Researcher: How does a binder grip a surface where aspartates sit among small and greasy helical side chains? Burying those charges is costly unless they find partners. The target is a nucleoside diphosphate kinase regulator from Erythrobacteraceae, and the binder is a nanobody, with each chain numbered sequentially rather than by an antibody scheme.

The target: MSNADQSRPAIHLLDSEADRIADLAYMSKAKAPQAAARLIEEIDRAQIHTSDSLPDDVVTMLSEVDFIDENSGTSRSVTLVWPSEANIDEGRLSILSLVGSGLIGMQQGSSIEWPDRSDTPHILRIEKVSQPARPATEGDNSL

The starting nanobody: DVQLVESGGGLVQPGGSLRLSCAASESGRFRGRRAWYRQGPGEQRELVAVILVAGGTDYADSVKGRFTISRDNAKNMVYLLMSNLRPEDTAVYYCNRFSIKPWGQGTQVTVSS

This is the structural model for those sequences.
Amino acid sequence: MSNADQSRPAIHLLDSEADRIADLAYMSKAKAPQAAARLIEEIDRAQIHTSDSLPDDVVTMLSEVDFIDENSGTSRSVTLVWPSEANIDEGRLSILSLVGSGLIGMQQGSSIEWPDRSDTPHILRIEKVSQPARPATEGDNSL
Amino acid sequence: DVQLVESGGGLVQPGGSLRLSCAASESGRFRGRRAWYRQGPGEQRELVAVILVAGGTDYADSVKGRFTISRDNAKNMVYLLMSNLRPEDTAVYYCNRFSIKPWGQGTQVTVSS
Repeated sequence: MSNADQSRPAIHLLDSEADRIADLAYMSKAKAPQAAARLIEEIDRAQIHTSDSLPDDVVTMLSEVDFIDENSGTSRSVTLVWPSEANIDEGRLSILSLVGSGLIGMQQGSSIEWPDRSDTPHILRIEKVSQPARPATEGDNSL
Repeated sequence: DVQLVESGGGLVQPGGSLRLSCAASESGRFRGRRAWYRQGPGEQRELVAVILVAGGTDYADSVKGRFTISRDNAKNMVYLLMSNLRPEDTAVYYCNRFSIKPWGQGTQVTVSS
């Protein structure tokens, strides 16, 4: 907390996702300590939105994210998913991965940084956020 | 859309106990994450305790073993039971879902002889 990037803007979270992400982060402190710590810090300071108020270019669960690794110039495209849905061969990146924990709630045009295995910060710039076409009936209709 | 109101603060001697309450201002159900924060004079607001949707809890190191967060879903209340209070626990205590605006008025806890 004391040496975190205090100048970075708050992330944006959907109200419908925020509690689940918070629970996951706290439950994952032993298994994924770096991602959990980042999520706990960022969730606590997040702006919480309804779906109507969330900008279309914010990374949410199931968003497709194109980003550039500014250190190498390499471009990547991933879909941000829950841990049980991760699949590297399909570009489905867990929110509990180091990169995934940095992407959630970030807006297109923003940059994130995290420590890689060295002391040199790794900087990613979000080029494009695409929301998936989701069936209107995917949700639970029991309520 | 639900306003949270803190209460239960006061003046207490070192070693004493207080229970803070966090009430919804409306009768709406409240089952999400809740947390207590505190801010001493000239200090940044800090997370003190959190209770999660599934009921798990976590605490700042400075209060572990002395403070207990709990929730009564029937009353839409979240509590912070503070035991073995110390002068450094003196602060305004706030209840919120996350560390985001708006903040309530808070409730003052003063630990002094």

Modeller: Every structure and every effect on binding here is computed, not measured. The starting design is the current lead, and each round tests swaps on whichever design leads at the time.

Researcher: Take R33D/L52K. The binder's R33, in CDR1, forms a salt bridge with target D44, and L52, in CDR2, rests against target D23 and Y26. Is there any predicted benefit?

Modeller: None, the pair is a large liability, and no reliable pose emerges. Aspartate probably repels D44 where arginine attracted it, though the lysine may also contribute.

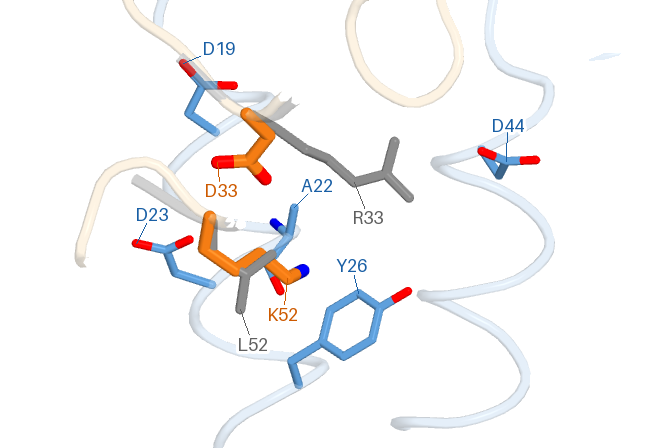
R33D/L52K overlaid on the earlier pose near target D23, Y26 and D44, with old side chains gray, new ones orange and target residues blue. Only one of the repeated predictions is pictured each time, with dashes for its possible hydrogen bonds; the description keeps to bonds found in a majority of the models.

Researcher: With V50I/L52E, both old CDR2 residues touch the target's Y26, and L52 also meets D23. Does the variant hold on as well as before?

Modeller: No, it is predicted to hold far less well, with no dependable placement. Isoleucine is a modest change, so I suspect the glutamate, which would bring negative charge beside D23.

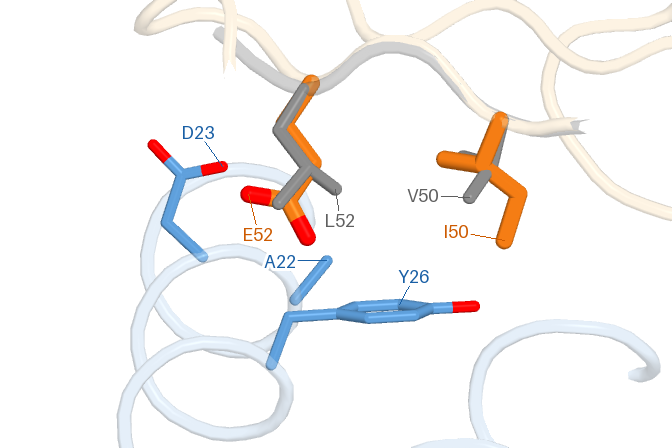
V50I/L52E overlaid on the earlier pose, with target A22, D23 and Y26.

Researcher: L52V/F98E changes that leucine and the CDR3 phenylalanine lying against target A18, I43, D44 and I48. Does it impair binding?

Modeller: Yes, predicted binding is severely impaired, and the pose is uncertain. Glutamate would put a charge among hydrophobic groups and next to D44, while valine may fall short of Y26.

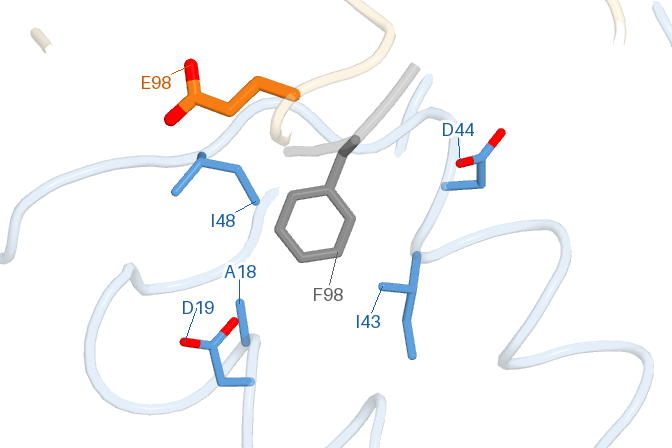
F98E overlaid on the earlier pose, among target A18, D19, I43, D44 and I48.

Researcher: L52R/F98V replaces the same residues, which cover the target's Y26 and its I43/I48 patch respectively. Any benefit?

Modeller: No, it is a predicted liability, though a less severe one, and again without a trustworthy pose. Valine probably underfills the ring's space, and arginine may be a poor substitute for leucine's compact surface.

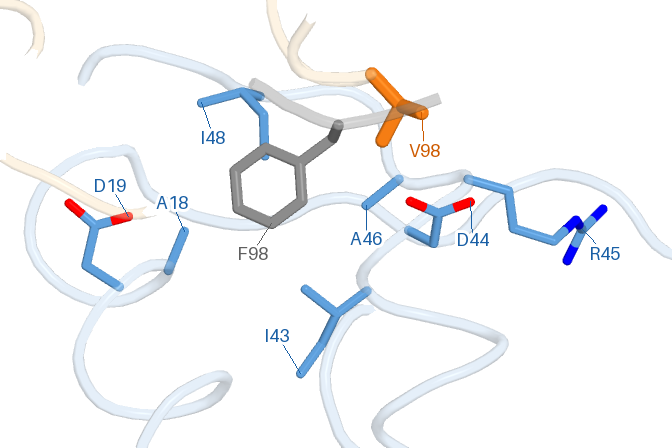
F98V overlaid on the earlier pose, near target A18, I43, D44 and I48.

Researcher: In G32L/F98Y, the CDR1 glycine only grazes target D19, and F98 occupies that hydrophobic patch. Does this variant keep its hold?

Modeller: Yes, and the predicted hold is better, so both swaps enter the current lead. Y98 still lies against target I43, D44 and I48, and adds hydrogen bonds to D19's side chain and backbone. L32 merely brushes D19. A ring with a polar tip seems to suit this mixed surface, although the tyrosine is not tested alone.

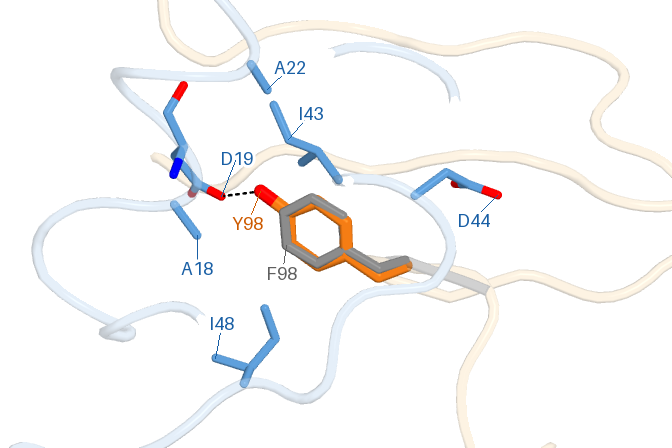
F98Y with target A18, D19, I43, D44 and I48.

Researcher: R33H/Y98R replaces that tyrosine and the arginine bridging to target D44, which now also has a backbone hydrogen bond to D19. Is binding impaired?

Modeller: Yes, badly, in the prediction, and no convincing complex forms. Histidine is shorter and mostly neutral, so it probably loses the salt bridge. Arginine at 98 offers charge but may fit the hydrophobic patch poorly.

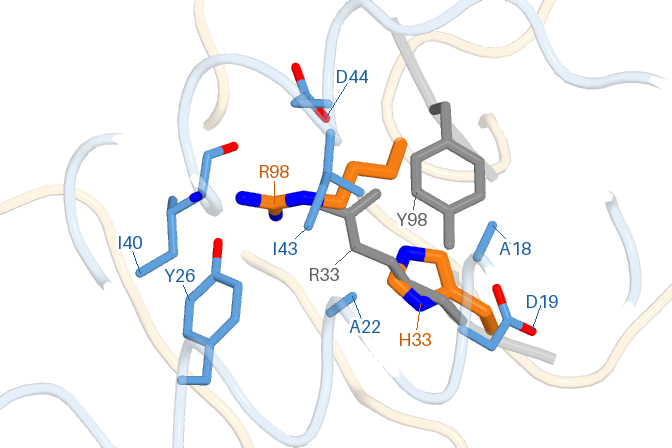
R33H/Y98R overlaid on the earlier pose, around target A18, D19, I43 and D44.

Researcher: I100R/K101Y lies further along CDR3. I100 touches target I48, while K101 has no lasting contact. Any benefit there?

Modeller: Yes, a large predicted benefit, and both join the current lead. R100 lies along target R45, A46 and Q47 and hydrogen-bonds to R45's backbone, despite the nearby like charge. Y101 takes over I48 and hydrogen-bonds to D15. The binder's S99 also gains hydrogen bonds to D44. The pair probably works by widening the interface while keeping I48 covered.

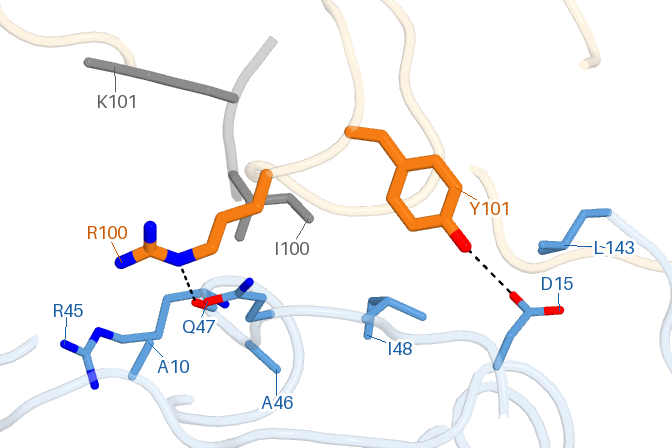
I100R/K101Y beside target D15, R45, A46, Q47 and I48.

Researcher: R33F/R100I removes the arginines facing target D44 and the R45 to Q47 stretch. Does it hold on as well?

Modeller: No, the predicted hold is far weaker and the pose unreliable. Earlier leads dock with isoleucine at 100, so suspicion falls more on phenylalanine, which cannot balance D44's charge.

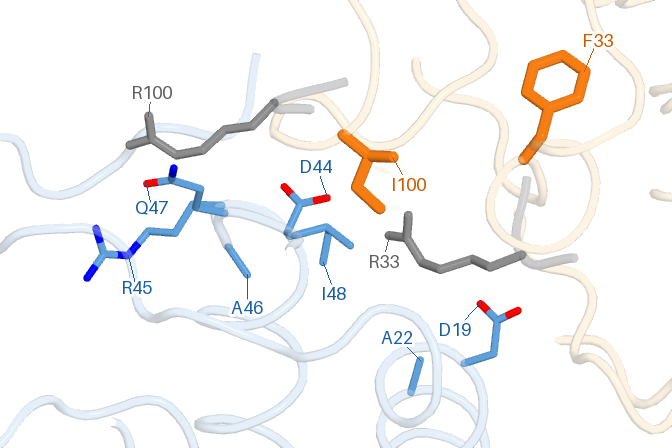
R33F/R100I with target D19, D44, R45, Q47 and I48.

Researcher: In R33I/Y101G, the old residues are the salt bridge partner of target D44 and the tyrosine spanning D15 and I48. Does this impair binding?

Modeller: Yes, the modelled loss is large, with no secure placement. Isoleucine offers the carboxylate no partner, and glycine has no side chain to cover I48. Either could be responsible.

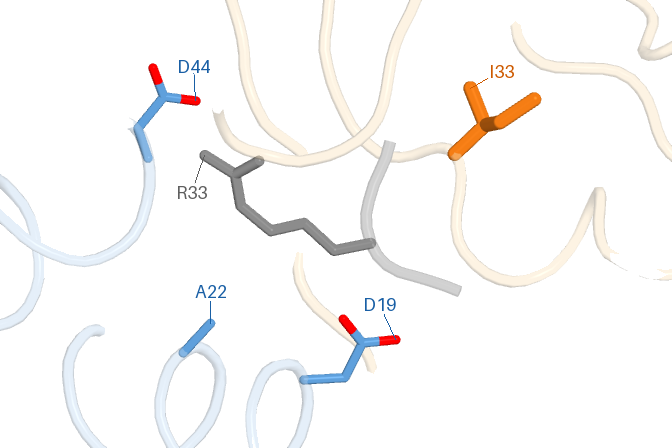
R33I overlaid on the earlier pose, near target D19, A22 and D44.

Researcher: What about F30R/D58Q? F30, in CDR1, makes no regular contact. D58, in CDR2, touches target Y26 and forms a salt bridge with K29. Any benefit?

Modeller: Yes, a predicted benefit, and the current lead takes both. Q58 keeps Y26 but gives up the salt bridge, and R30 makes no regular contact either. The binder's R33 and framework L47 settle against D44, while V50 leaves Y26. These contacts don't clearly explain the gain; a more positive binder may simply suit an acidic site.

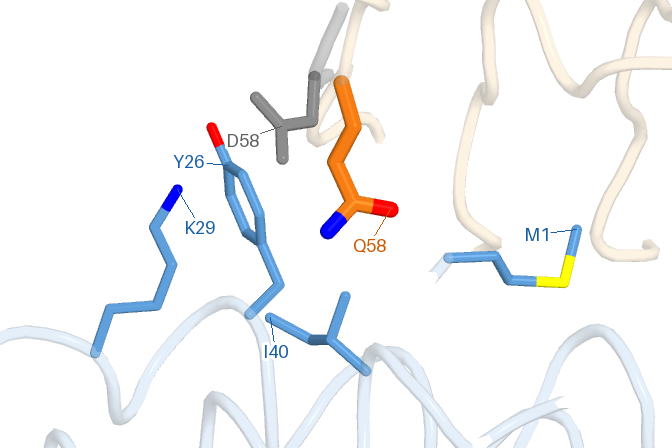
D58Q with target Y26, K29 and I40.

Researcher: In L32R/Y101P, the leucine only skims target D19, and the tyrosine engages D15 and I48. Does the variant hold on as well?

Modeller: No, it is predicted to hold less well. R32 gains a salt bridge with D15, but P101 has no sustained contact. The binder's Y98 loses its packing on A18 and its bond to D19's backbone, and S99 loses a bond to D44's backbone. Proline probably disturbs CDR3 more than the new charge pair can repay.

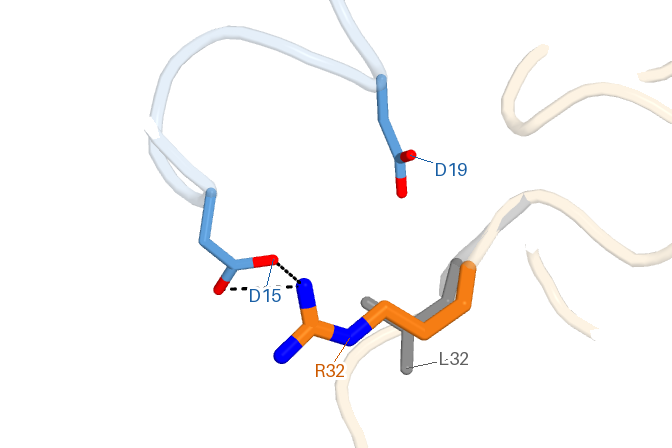
L32R with target D15 and D19.

Researcher: R33H/S99N changes two neighbours of target D44: the arginine pairs with its charge, and the CDR3 serine hydrogen-bonds to its backbone and side chain. Is binding impaired?

Modeller: Yes, predicted binding suffers greatly, and the pose moves. H33 rests on D19, and N99 hardly reaches D44. The binder's framework Y37 and L47 stop packing against D44, and L52 leaves target A22. The network around D44 appears to anchor the whole orientation.

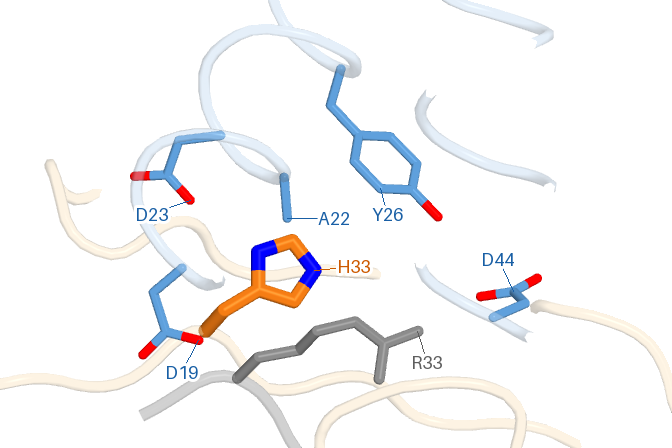
R33H with target D19, A22, D23 and D44.

Researcher: For Q58M/R100E, the glutamine leans on target Y26, and the arginine covers A10 and R45 to Q47. Any benefit?

Modeller: None, it is a large predicted liability with no credible pose. Glutamate might seem a natural partner for R45, but it may lose arginine's backbone hydrogen bond and adds negative charge near an acidic surface. Methionine's share is unknown.

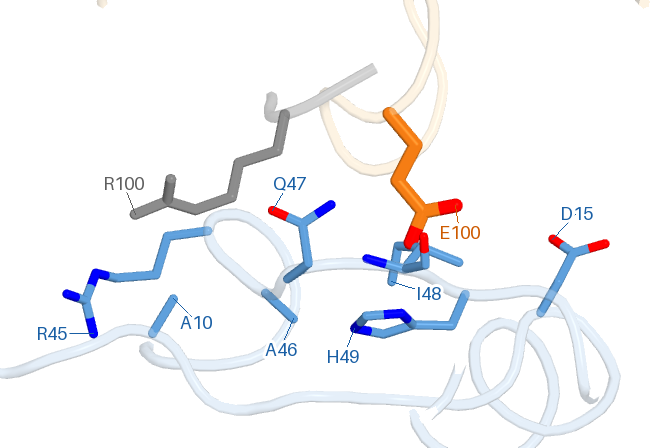
R100E overlaid on the earlier pose, near target A10, R45, A46 and Q47.

Researcher: In L52A/R97G, the leucine lies against target A22, D23 and Y26, and the CDR3 arginine forms salt bridges with D15 and D19. Does it still hold on as well?

Modeller: No, far less well by the prediction, and the binder shifts. Neither new residue keeps a stable contact. The binder's R33 and Y98 lose backbone-mediated hydrogen bonds with D19, and L47 leaves D44. Stripping both side chains probably removes hydrophobic support and charge pairing together.

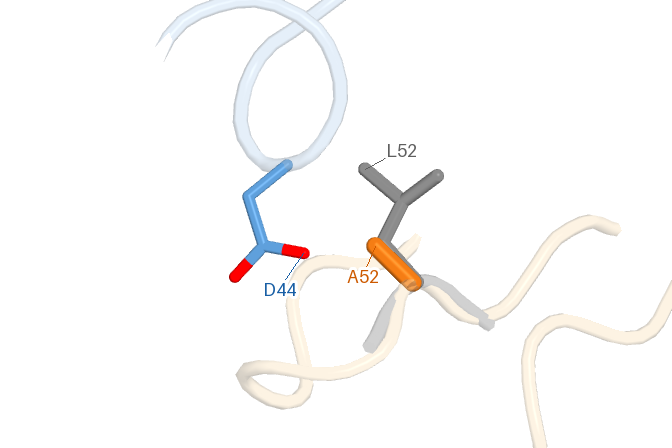
L52A with the old binder laid onto the new pose, and target D44 drawn.

Researcher: V53N/T57F sits in CDR2. V53 touches target D19 and has a backbone hydrogen bond to D23, while T57 just brushes Y26. Does it impair binding?

Modeller: Yes, predicted binding is impaired. N53 keeps valine's contacts, F57 finds no consistent partner, and the binder's L47 comes off D44. Those small differences don't really explain the decline.

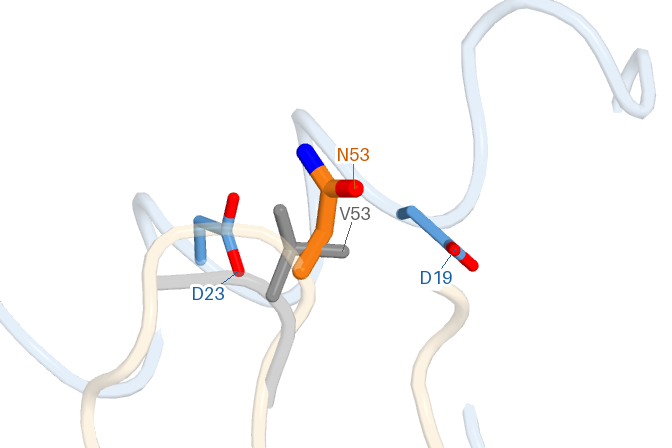
V53N with target D19 and D23.

Researcher: R33K/Y98F replaces the arginine on target D44 and the tyrosine that now hydrogen-bonds to both A18 and D19. Any benefit?

Modeller: None, the predicted loss is large and the pose unresolved. Phenylalanine lacks the hydroxyl, but the starting design docks with it. That suggests lysine's charge alone may not replace arginine's broad hydrogen-bonding group, though the swaps are not separated.

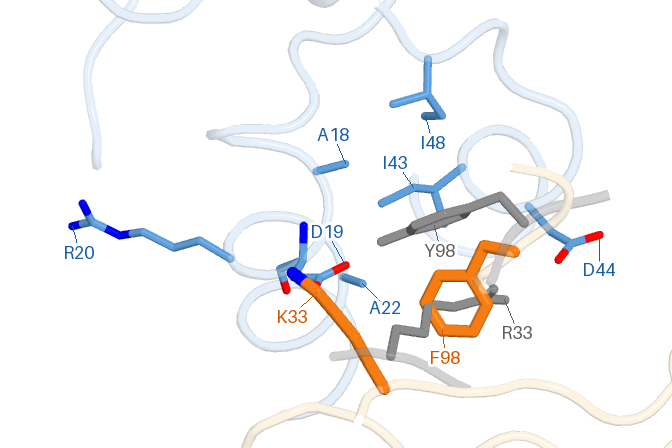
R33K/Y98F overlaid on the earlier pose, among target A18, D19, I43 and D44.

Researcher: Which design comes out best overall?

Modeller: The one carrying F30R/G32L/D58Q/F98Y/I100R/K101Y. It is predicted to bind far better than the start, with a confidently modelled interface.

Its sequence: DVQLVESGGGLVQPGGSLRLSCAASESGRRRLRRAWYRQGPGEQRELVAVILVAGGTQYADSVKGRFTISRDNAKNMVYLLMSNLRPEDTAVYYCNRYSRYPWGQGTQVTVSS

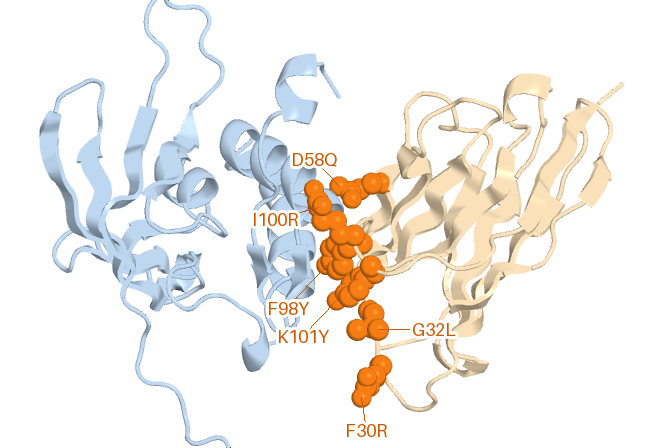
The whole final complex, with the target pale blue, the binder pale orange and side chains that differ from the start as orange spheres.

Researcher: What does this target want from a binder?

Modeller: The predictions favor well-placed partners for its aspartates, surrounded by hydrophobic packing. On the binder, that means R33, Y37 and S99 around target D44, and R97 facing D15 and D19. Tyrosines at 98 and 101 cover the I43/I48 patch while hydrogen-bonding to its acidic rim, and arginine at 100 extends along R45 to Q47. In CDR2, leucine at 52 covers A22, D23 and Y26, the backbone at 53 and 54 bonds to D23, and neutral glutamine serves at 58.

They disfavor added acidic residues, replacing R33 or L52, losing the ring at 98, and glycine or proline in place of CDR3 contacts. Since every swap comes paired with another, these preferences at single positions remain inferences.